Side-chain substitutions in a nanobody modelled against a bacterial ABC transporter

The starting design was a 116-residue nanobody, modelled with its three CDR loops and part of its framework against a bacterial ABC transporter sequence, possibly a single domain. All structures and effects were computed, and none was measured by experiment. Numbering is sequential along each chain and follows no antibody scheme.

Target sequence: MQYQLVLQVPADSLEGFDALLEFEDRLISELAGAGDVDGHDFGSGEINFFIITANPNLAFERCVDLLSHVGLLHHVVAAYRSLNSDEYSVVWPKTFHGEFNVA

Starting design: QVQLQESGGGLVQAGGSLRLSCAASGNTSSIGAMGWYRQAPGKEREFVAGIYGDSALYADSVKGRFTISRDNAKNTVYLQMNSLKPEDTAVYYCAALASGDLEIYWGQGTQVTVSS

The two are predicted to dock like this:
């Protein structure tokens, strides 16, 4: 079973295209086979990073140190869906309230 | 592949204005972000402004003076540069980032020269 994990960060947290691509490269390295980075997209004030994975909780756990190091762990929303569904389940933050959307 | 073509550069006196345009062609439906960088002689290329989806971001050195906008129907991004200073003199490069791509597409650059 394959899932799409989304790491959603504020657009102003990664200034410039260089910083975005560098973060994406580090994301690929941190996942180390626990998922495949499927790219990024831009929403209404957000940048979305897409990861295809069989285990979205494990994939997110692999990203925590990177997110913390770059100062994004307290700004990111992580959510996943099966590839056959449009319904997202939020993994992080644990206090998340509201509707998660990918614009 | 995406191709970017800048226009609108030139010579202007300090305090003046210029408007740069960048038209994208090729596989433009995948473009999620467009923006501007600049490179002054002897310096590294630096970010100026970008549109990420529908959000505009600016380098601190240009906030309040430059405005970026996009016409999605024309796949064109604009940079309105007001209150120009000699320090803004540089080659300005259009940049684009397609969703799913791992590289930045660059234009050929357009010269902006601000005389004192």
């Amino acid at each position: 079973m394959q899932y799409q994990l989304v790491l959603q960060v504020p657009a102003d947290s990664l200034e410039g295209f260089d910083a975005l691509l560098e973060f994406e490269d580090r994301l690929i390295s941190e996942l180390a086979g626990a998922g495949d980075v499927d790219g990024h997209d831009f929403g209404s004030g957000e940048i979305n990073f897409f990861i295809i994975t069989a285990n979205p909780n494990l994939a997110f756990e692999r990203c925590v140190d990177l997110l913390s190091h770059v100062g994004l762990l307290h700004h990111v929303v992580a959510a996943y869906r099966s590839l056959n569904s449009d319904e997202y389940s939020v993994v992080w933050p644990k206090t998340f309230h509201g509707e998660f959307n990918v614009a | 592949q995406v191709q970017l073509q800048e226009s609108g550069g030139g010579l202007v006196q300090a305090g003046g204005s210029l408007r740069l345009s960048c038209a994208a062609s090729g596989n433009t439906s995948s473009i999620g972000a467009m923006g501007w960088y600049r490179q002054a002689p002897g310096k590294e290329r630096e970010f100026v402004a970008g549109i990420y989806g529908d959000s505009a971001l600016y380098a601190d050195s240009v906030k309040g003076r430059f405005t970026i906008s996009r016409d999605n129907a024309k796949n064109t991004v604009y940079l309105q540069m007001n209150s120009l200073k000699p320090e803004d003199t540089a080659v300005y490069y259009c940049a684009a980032l397609a969703s799913g791509d791992l590289e930045i597409y660059w234009g050929q650059g357009t010269q902006v020269t601000v005389s004192s």

Binder A33, Y37, Y52, A95, L97 and I104 surrounded target F17, a helix residue, and A33 and Y52 also met F42 on a target strand. CDR2 lay against the target loops around D12 and S44, while CDR3 reached target L21, E24, H40 and D41. Each round modified the running best, initially this design.

Round 1 introduced G53L in CDR2, where the glycine had only grazed target F42 and G43. The model predicted an interface of about the same strength. The leucine rested on target G43, while binder Y52 gained contact with target A11 and lost its hydrogen bond to the G16 backbone. These changes may have offset each other, and the glycine was kept.

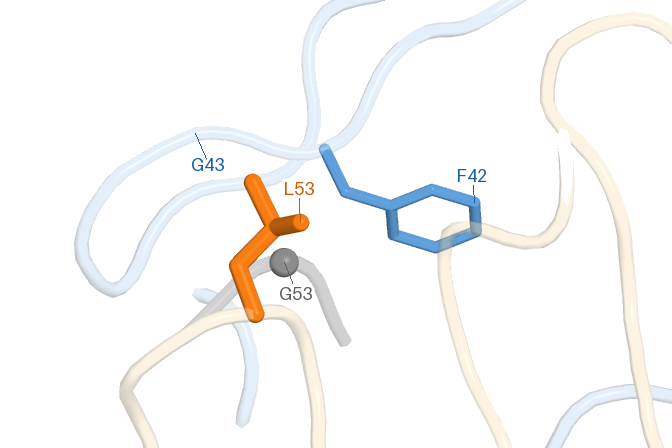
G53L beside target F42 and G43, with the old side chain gray, the new one orange and target residues blue. Only one of the repeated predictions is pictured each time, with dashes for its possible hydrogen bonds; the description keeps to bonds found in a majority of the models.

Round 2 tested S55R, replacing a CDR2 serine that hydrogen-bonded to the backbone of target G45. Swapping in arginine was expected to leave an equally good binder. It lay against G45 without that bond, suggesting that the bond was dispensable or that packing compensated. The substitution was not retained.

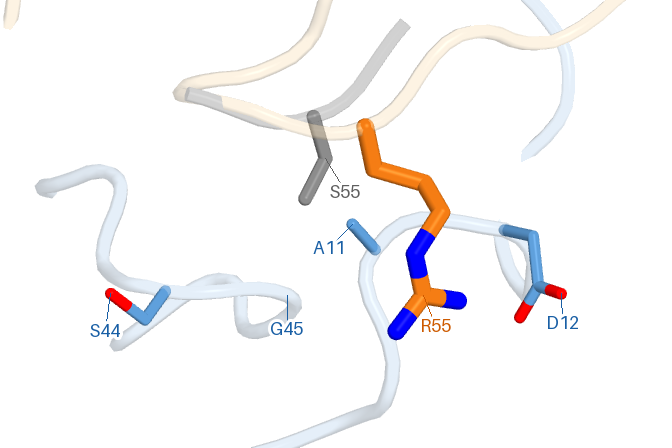
S55R with target A11, D12, S44 and G45.

Round 3 combined S99T and D101E in CDR3. The serine had hydrogen-bonded to target D41, and the aspartate had only skirted target L21 and H40. Predicted affinity showed no real departure from the running best. T99 touched D41 without the hydrogen bond and E101 stayed peripheral, consistent with conservative changes at the rim. Neither was kept.

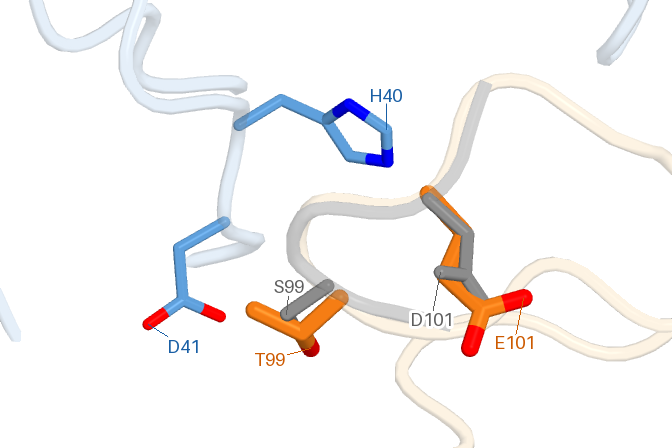
S99T and D101E with target H40 and D41.

Round 4 paired Y52R with D54Y in CDR2. The tyrosine had contacted target G16, F17, F42 and I47 and hydrogen-bonded to the G16 backbone, while the aspartate had touched and hydrogen-bonded to target S44. Modelled recognition was far poorer than in the running best, and the variant could not be placed reliably. A charge among hydrophobic residues or a bulky ring at the S44 loop could have been responsible. Both were discarded.

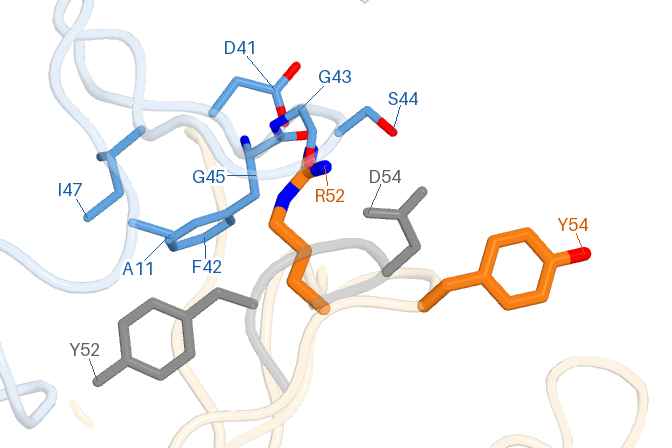
Y52R and D54Y laid onto the earlier design's pose, with target A11, D41, F42, G43, S44, G45 and I47.

Round 5 made S55Y and A95L. The serine had bonded to the target G45 backbone, and the CDR3 alanine had sat against target F17. The variant was predicted to bind less strongly, had no dependable pose and was dropped. Since position 55 had accepted a long arginine, crowding of F17 by the leucine was plausible, though unproven.

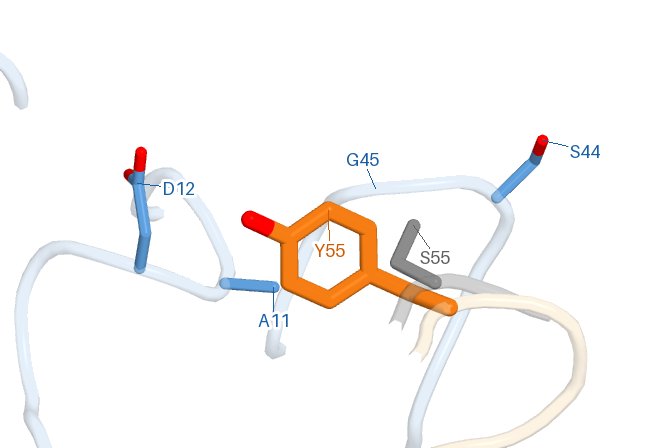
S55Y with target A11, D12, S44 and G45.

Round 6 joined G35L in CDR1 with D54F. The glycine had been at the edge of contact with target F17, and the aspartate had hydrogen-bonded to target S44. The model predicted a much weaker interface and settled on no clear arrangement. Leucine may have been too large beside F17, or an aromatic residue may have suited position 54 poorly. Neither was kept.

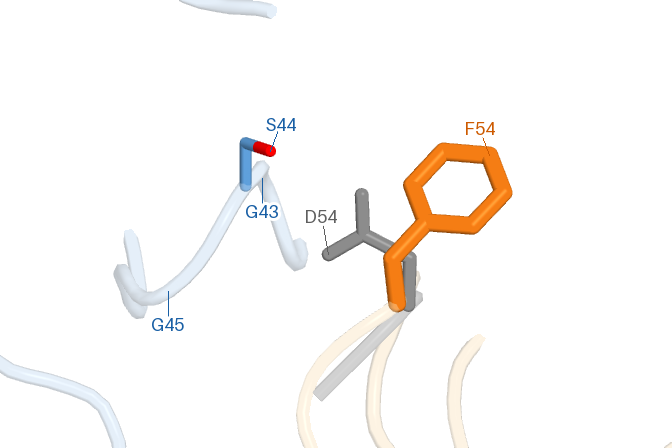
D54F laid onto the earlier design's pose, with target G43, S44 and G45.

Round 7 introduced G32T in CDR1 and L102R in CDR3. The glycine had scarcely reached target F42, and the leucine had lain against target E24. Swapping in the pair was expected to give a stronger binder, and it became the running best. T32 packed against F42, and R102 formed salt bridges with target E24 and D25. Binder L57 also reached target A11, although A98 and S99 lost their hydrogen bonds to target H40 and D41. A positive charge probably suited the acidic helix face better than leucine, but the added packing at F42 may also have contributed.

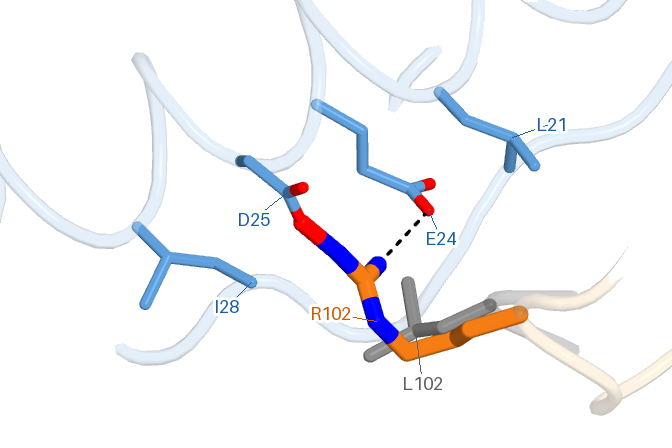
L102R with target L21, E24, D25 and I28.

Round 8 tested Y52F, removing the hydroxyl from a ring that contacted target F17 and F42 in a residue hydrogen-bonded to the G16 backbone. Predicted affinity stayed level with the running best. Phenylalanine lost the bond but packed against all three residues, and binder R102 gained a hydrogen bond to the target L21 backbone and packing on E24. The ring therefore seemed more important than its hydroxyl. Tyrosine was retained.

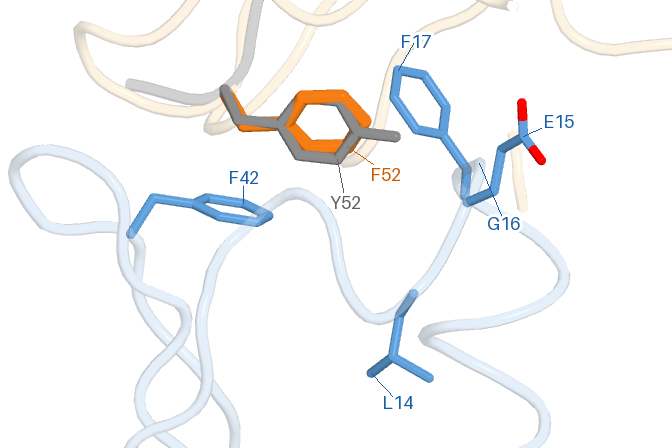
Y52F with target L14, E15, G16, F17 and F42.

Round 9 made A98N at a CDR3 position that by then had no consistent target contact. Modelled recognition was greatly improved, and the variant became the running best. The asparagine made no consistent contact either. However, binder S99 now touched and hydrogen-bonded to target H40, and R102 bonded to the target L21 backbone. The effect was presumably indirect, perhaps through a more favorable CDR3 conformation.

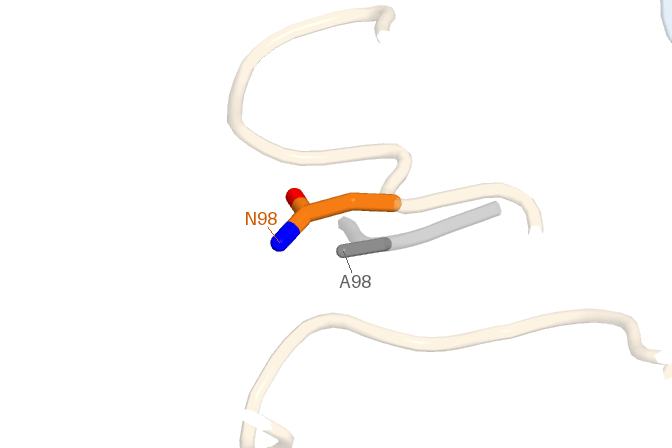
A98N, with no target residue close enough to be drawn.

Round 10 combined T32I and A95E, at positions that had rested on target F42 and F17, respectively. The variant was predicted to bind far less strongly, lacked a reliable pose and was rejected. Burying a carboxylate against F17 would likely be costly, although the isoleucine could also have contributed.

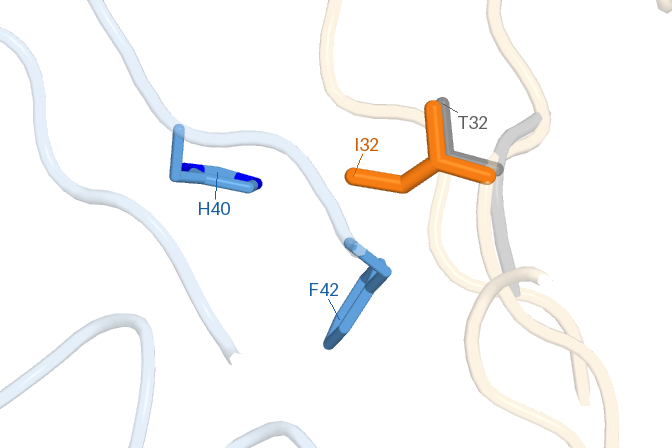
T32I with target H40 and F42.

Round 11 paired G53I with I104F. The glycine had grazed target F42, and the CDR3 isoleucine had covered target F17, D18 and L21. The model predicted a greatly weakened interface. I53 contacted target F42 and G43, but F104 missed L21. Binder Y52 gained target A11 while losing F17 and its bond to G16. Either the flat ring fitted the helix poorly or the branched isoleucine disturbed CDR2, and neither was kept.

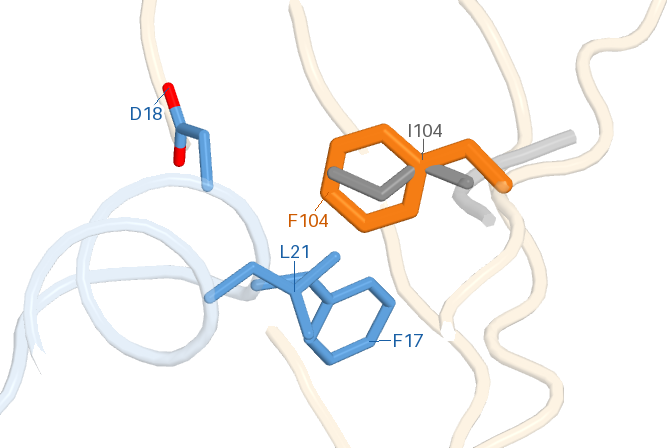
I104F with target F17, D18 and L21.

Round 12 introduced M34G in CDR1 and L57W in CDR2. The methionine had been marginal to target F17, and the leucine had contacted target A11 and D12. Swapping in both was expected to leave a comparable binder. G34 stayed marginal, while W57 kept the leucine's contacts and added target F42. Binder K63 formed a salt bridge with target D12 and Y37 touched target D18, but Y52 lost target F17 and the G16 bond, and R102 lost its packing on target E24. Gains and losses apparently balanced, and the running best stood.

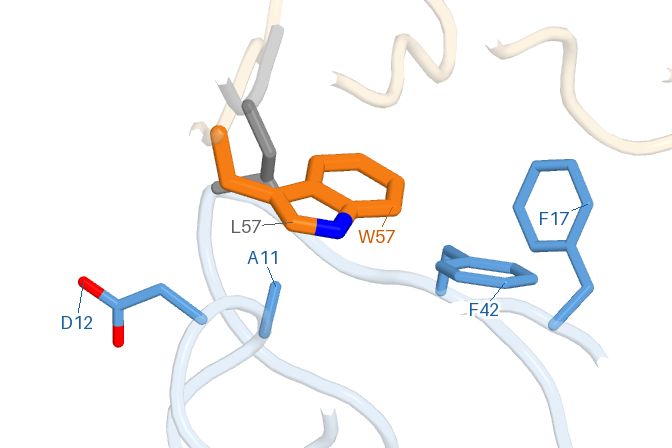
L57W with target A11, D12, F17 and F42.

Round 13 tested S55A, removing the hydroxyl of the serine bonded to the target G45 backbone. Predicted affinity was essentially unchanged, although alanine hardly reached G45. Together with S55R, this suggested that the hydrogen bond contributed little. The serine stayed.

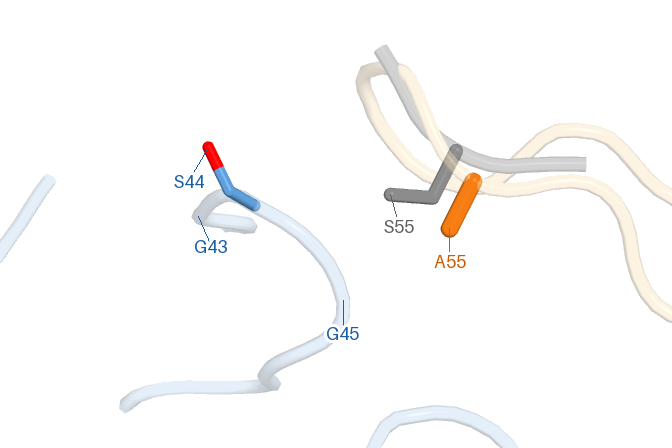
S55A with target G43, S44 and G45.

Round 14 made G35V and L57I. The glycine had only brushed target F17, and the leucine had lain on target A11 and D12. Modelled recognition was improved, and the variant became the running best. V35 packed against F17, and I57 preserved the leucine's contacts. Binder Y52 added target A11, I47 and a hydrogen bond to the L14 backbone, whereas Y37 lost a bond to target D18 and L97 lost target L21 and F42. Valine may have filled a small gap beside F17, and isoleucine may have helped seat Y52, but their contributions were not separated.

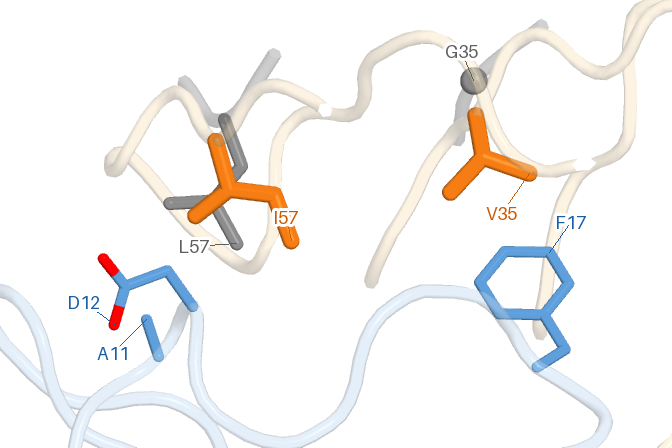
L57I and G35V with target A11, D12 and F17.

Round 15 tested I57H at the position contacting target A11 and D12. The variant was predicted to bind less strongly and was dropped. Histidine kept only A11. Binder L97 regained target F42, but Y52 lost target A11, I47 and the L14 bond. Since leucine, isoleucine and tryptophan had all reached D12, the more polar histidine probably packed less well on this loop and gave Y52 less support.

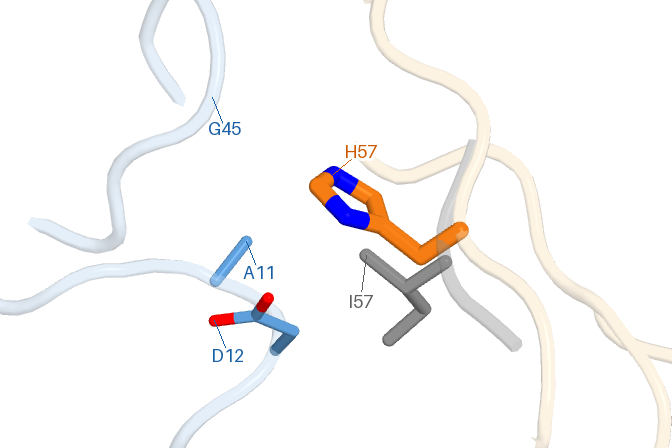
I57H with target A11, D12 and G45.

Round 16 combined V35S and L97R, replacing hydrophobic residues that both touched target F17. The model predicted a much weaker interface, and neither was kept. Both new residues still contacted F17. R97 hydrogen-bonded to target H40 and binder D54 regained target S44, while S99 lost H40 and Y52 lost target A11. Polar groups probably made a poorer setting for the F17 ring, and arginine may have displaced S99.

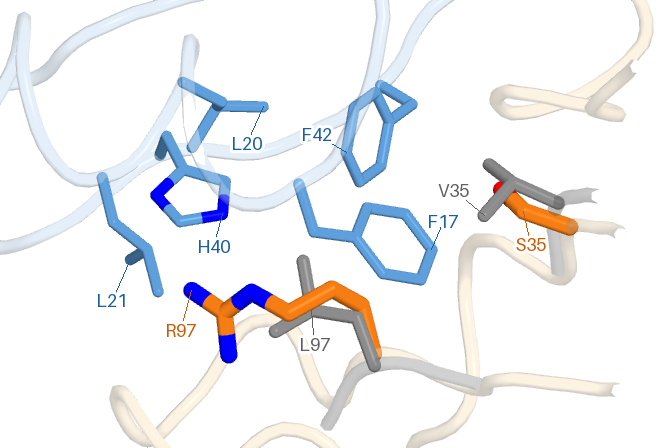
L97R and V35S with target F17, L20, L21, H40 and F42.

Round 17 made S99T alone, at a serine that now touched and hydrogen-bonded to target H40. Swapping in threonine was expected to leave a weaker binder, so the serine stayed. Threonine kept the contact but lost the bond, perhaps because its methyl group hindered the required orientation. The same substitution had been tolerated alongside D101E in round 3, when the partner was target D41, suggesting that the H40 bond mattered more.

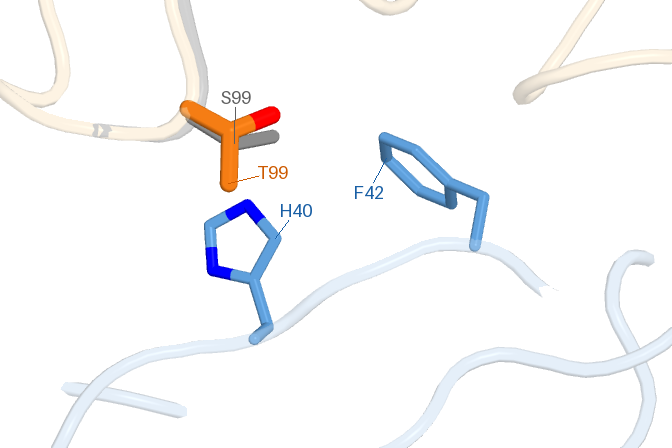
S99T with target H40 and F42.

Round 18 paired Y58L in CDR2 with A95R. The tyrosine had grazed target E15, and the alanine had sat against target F17. Predicted affinity declined sharply from the running best, and the variant was rejected. The nanobody adopted a different pose, in which L58 had no consistent contact and R95 formed salt bridges with target E61 and D65 and a hydrogen bond to the E61 backbone. Arginine probably could not be accommodated beside F17, although Y58L was not tested separately.

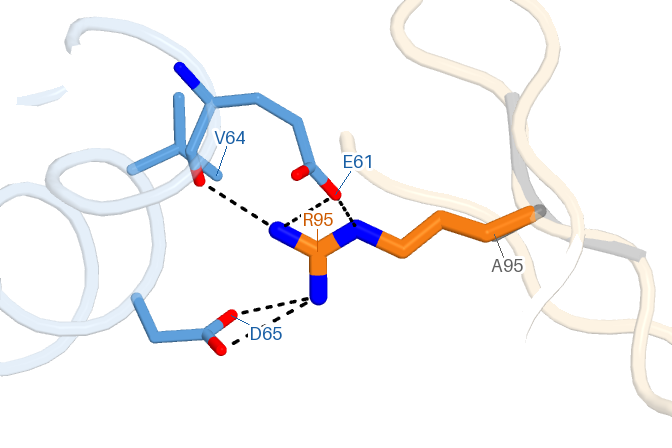
A95R with target E61, V64 and D65, the old binder laid onto the new pose.

The best design overall came from round 14 and carried G32T, G35V, L57I, A98N and L102R. Its interface was modelled with confidence, and it was predicted to bind far better than the starting design.

Final design: QVQLQESGGGLVQAGGSLRLSCAASGNTSSITAMVWYRQAPGKEREFVAGIYGDSAIYADSVKGRFTISRDNAKNTVYLQMNSLKPEDTAVYYCAALNSGDREIYWGQGTQVTVSS

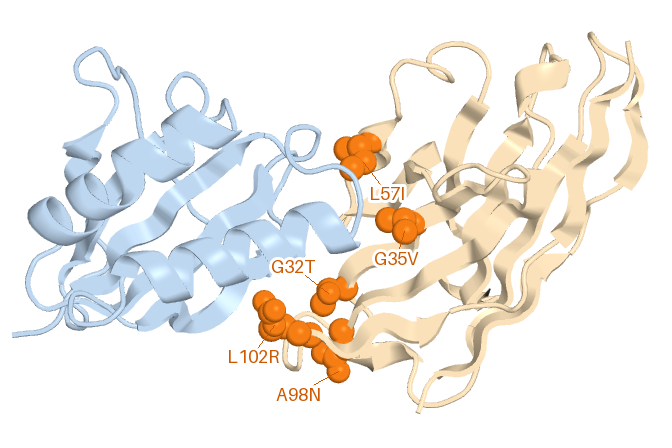
The whole final complex, with the target pale blue, the binder pale orange and side chains that differ from the start shown as orange spheres.

The predictions favored a close-fitting, largely hydrophobic pocket around target F17, formed by small residues at binder positions 33 and 95, valine at 35, aliphatic residues at 97 and 104, Y37 and an aromatic ring at 52. Around it, they favored threonine at binder 32 against target F42, isoleucine at 57 against target A11 and D12, and arginine at 102 facing target E24 and D25. Asparagine at binder 98 with serine at 99, the latter bonded to target H40, was also preferred. Binder position 55 tolerated both alanine and arginine.

The clearest substitutions to avoid were histidine at 57 and, once the H40 bond had formed, threonine at 99. The predictions also disfavored larger or charged residues at 95, leucine or serine at 35, arginine at 52 or 97, aromatic residues at 54 and phenylalanine at 104, although each of these was tested only alongside another substitution.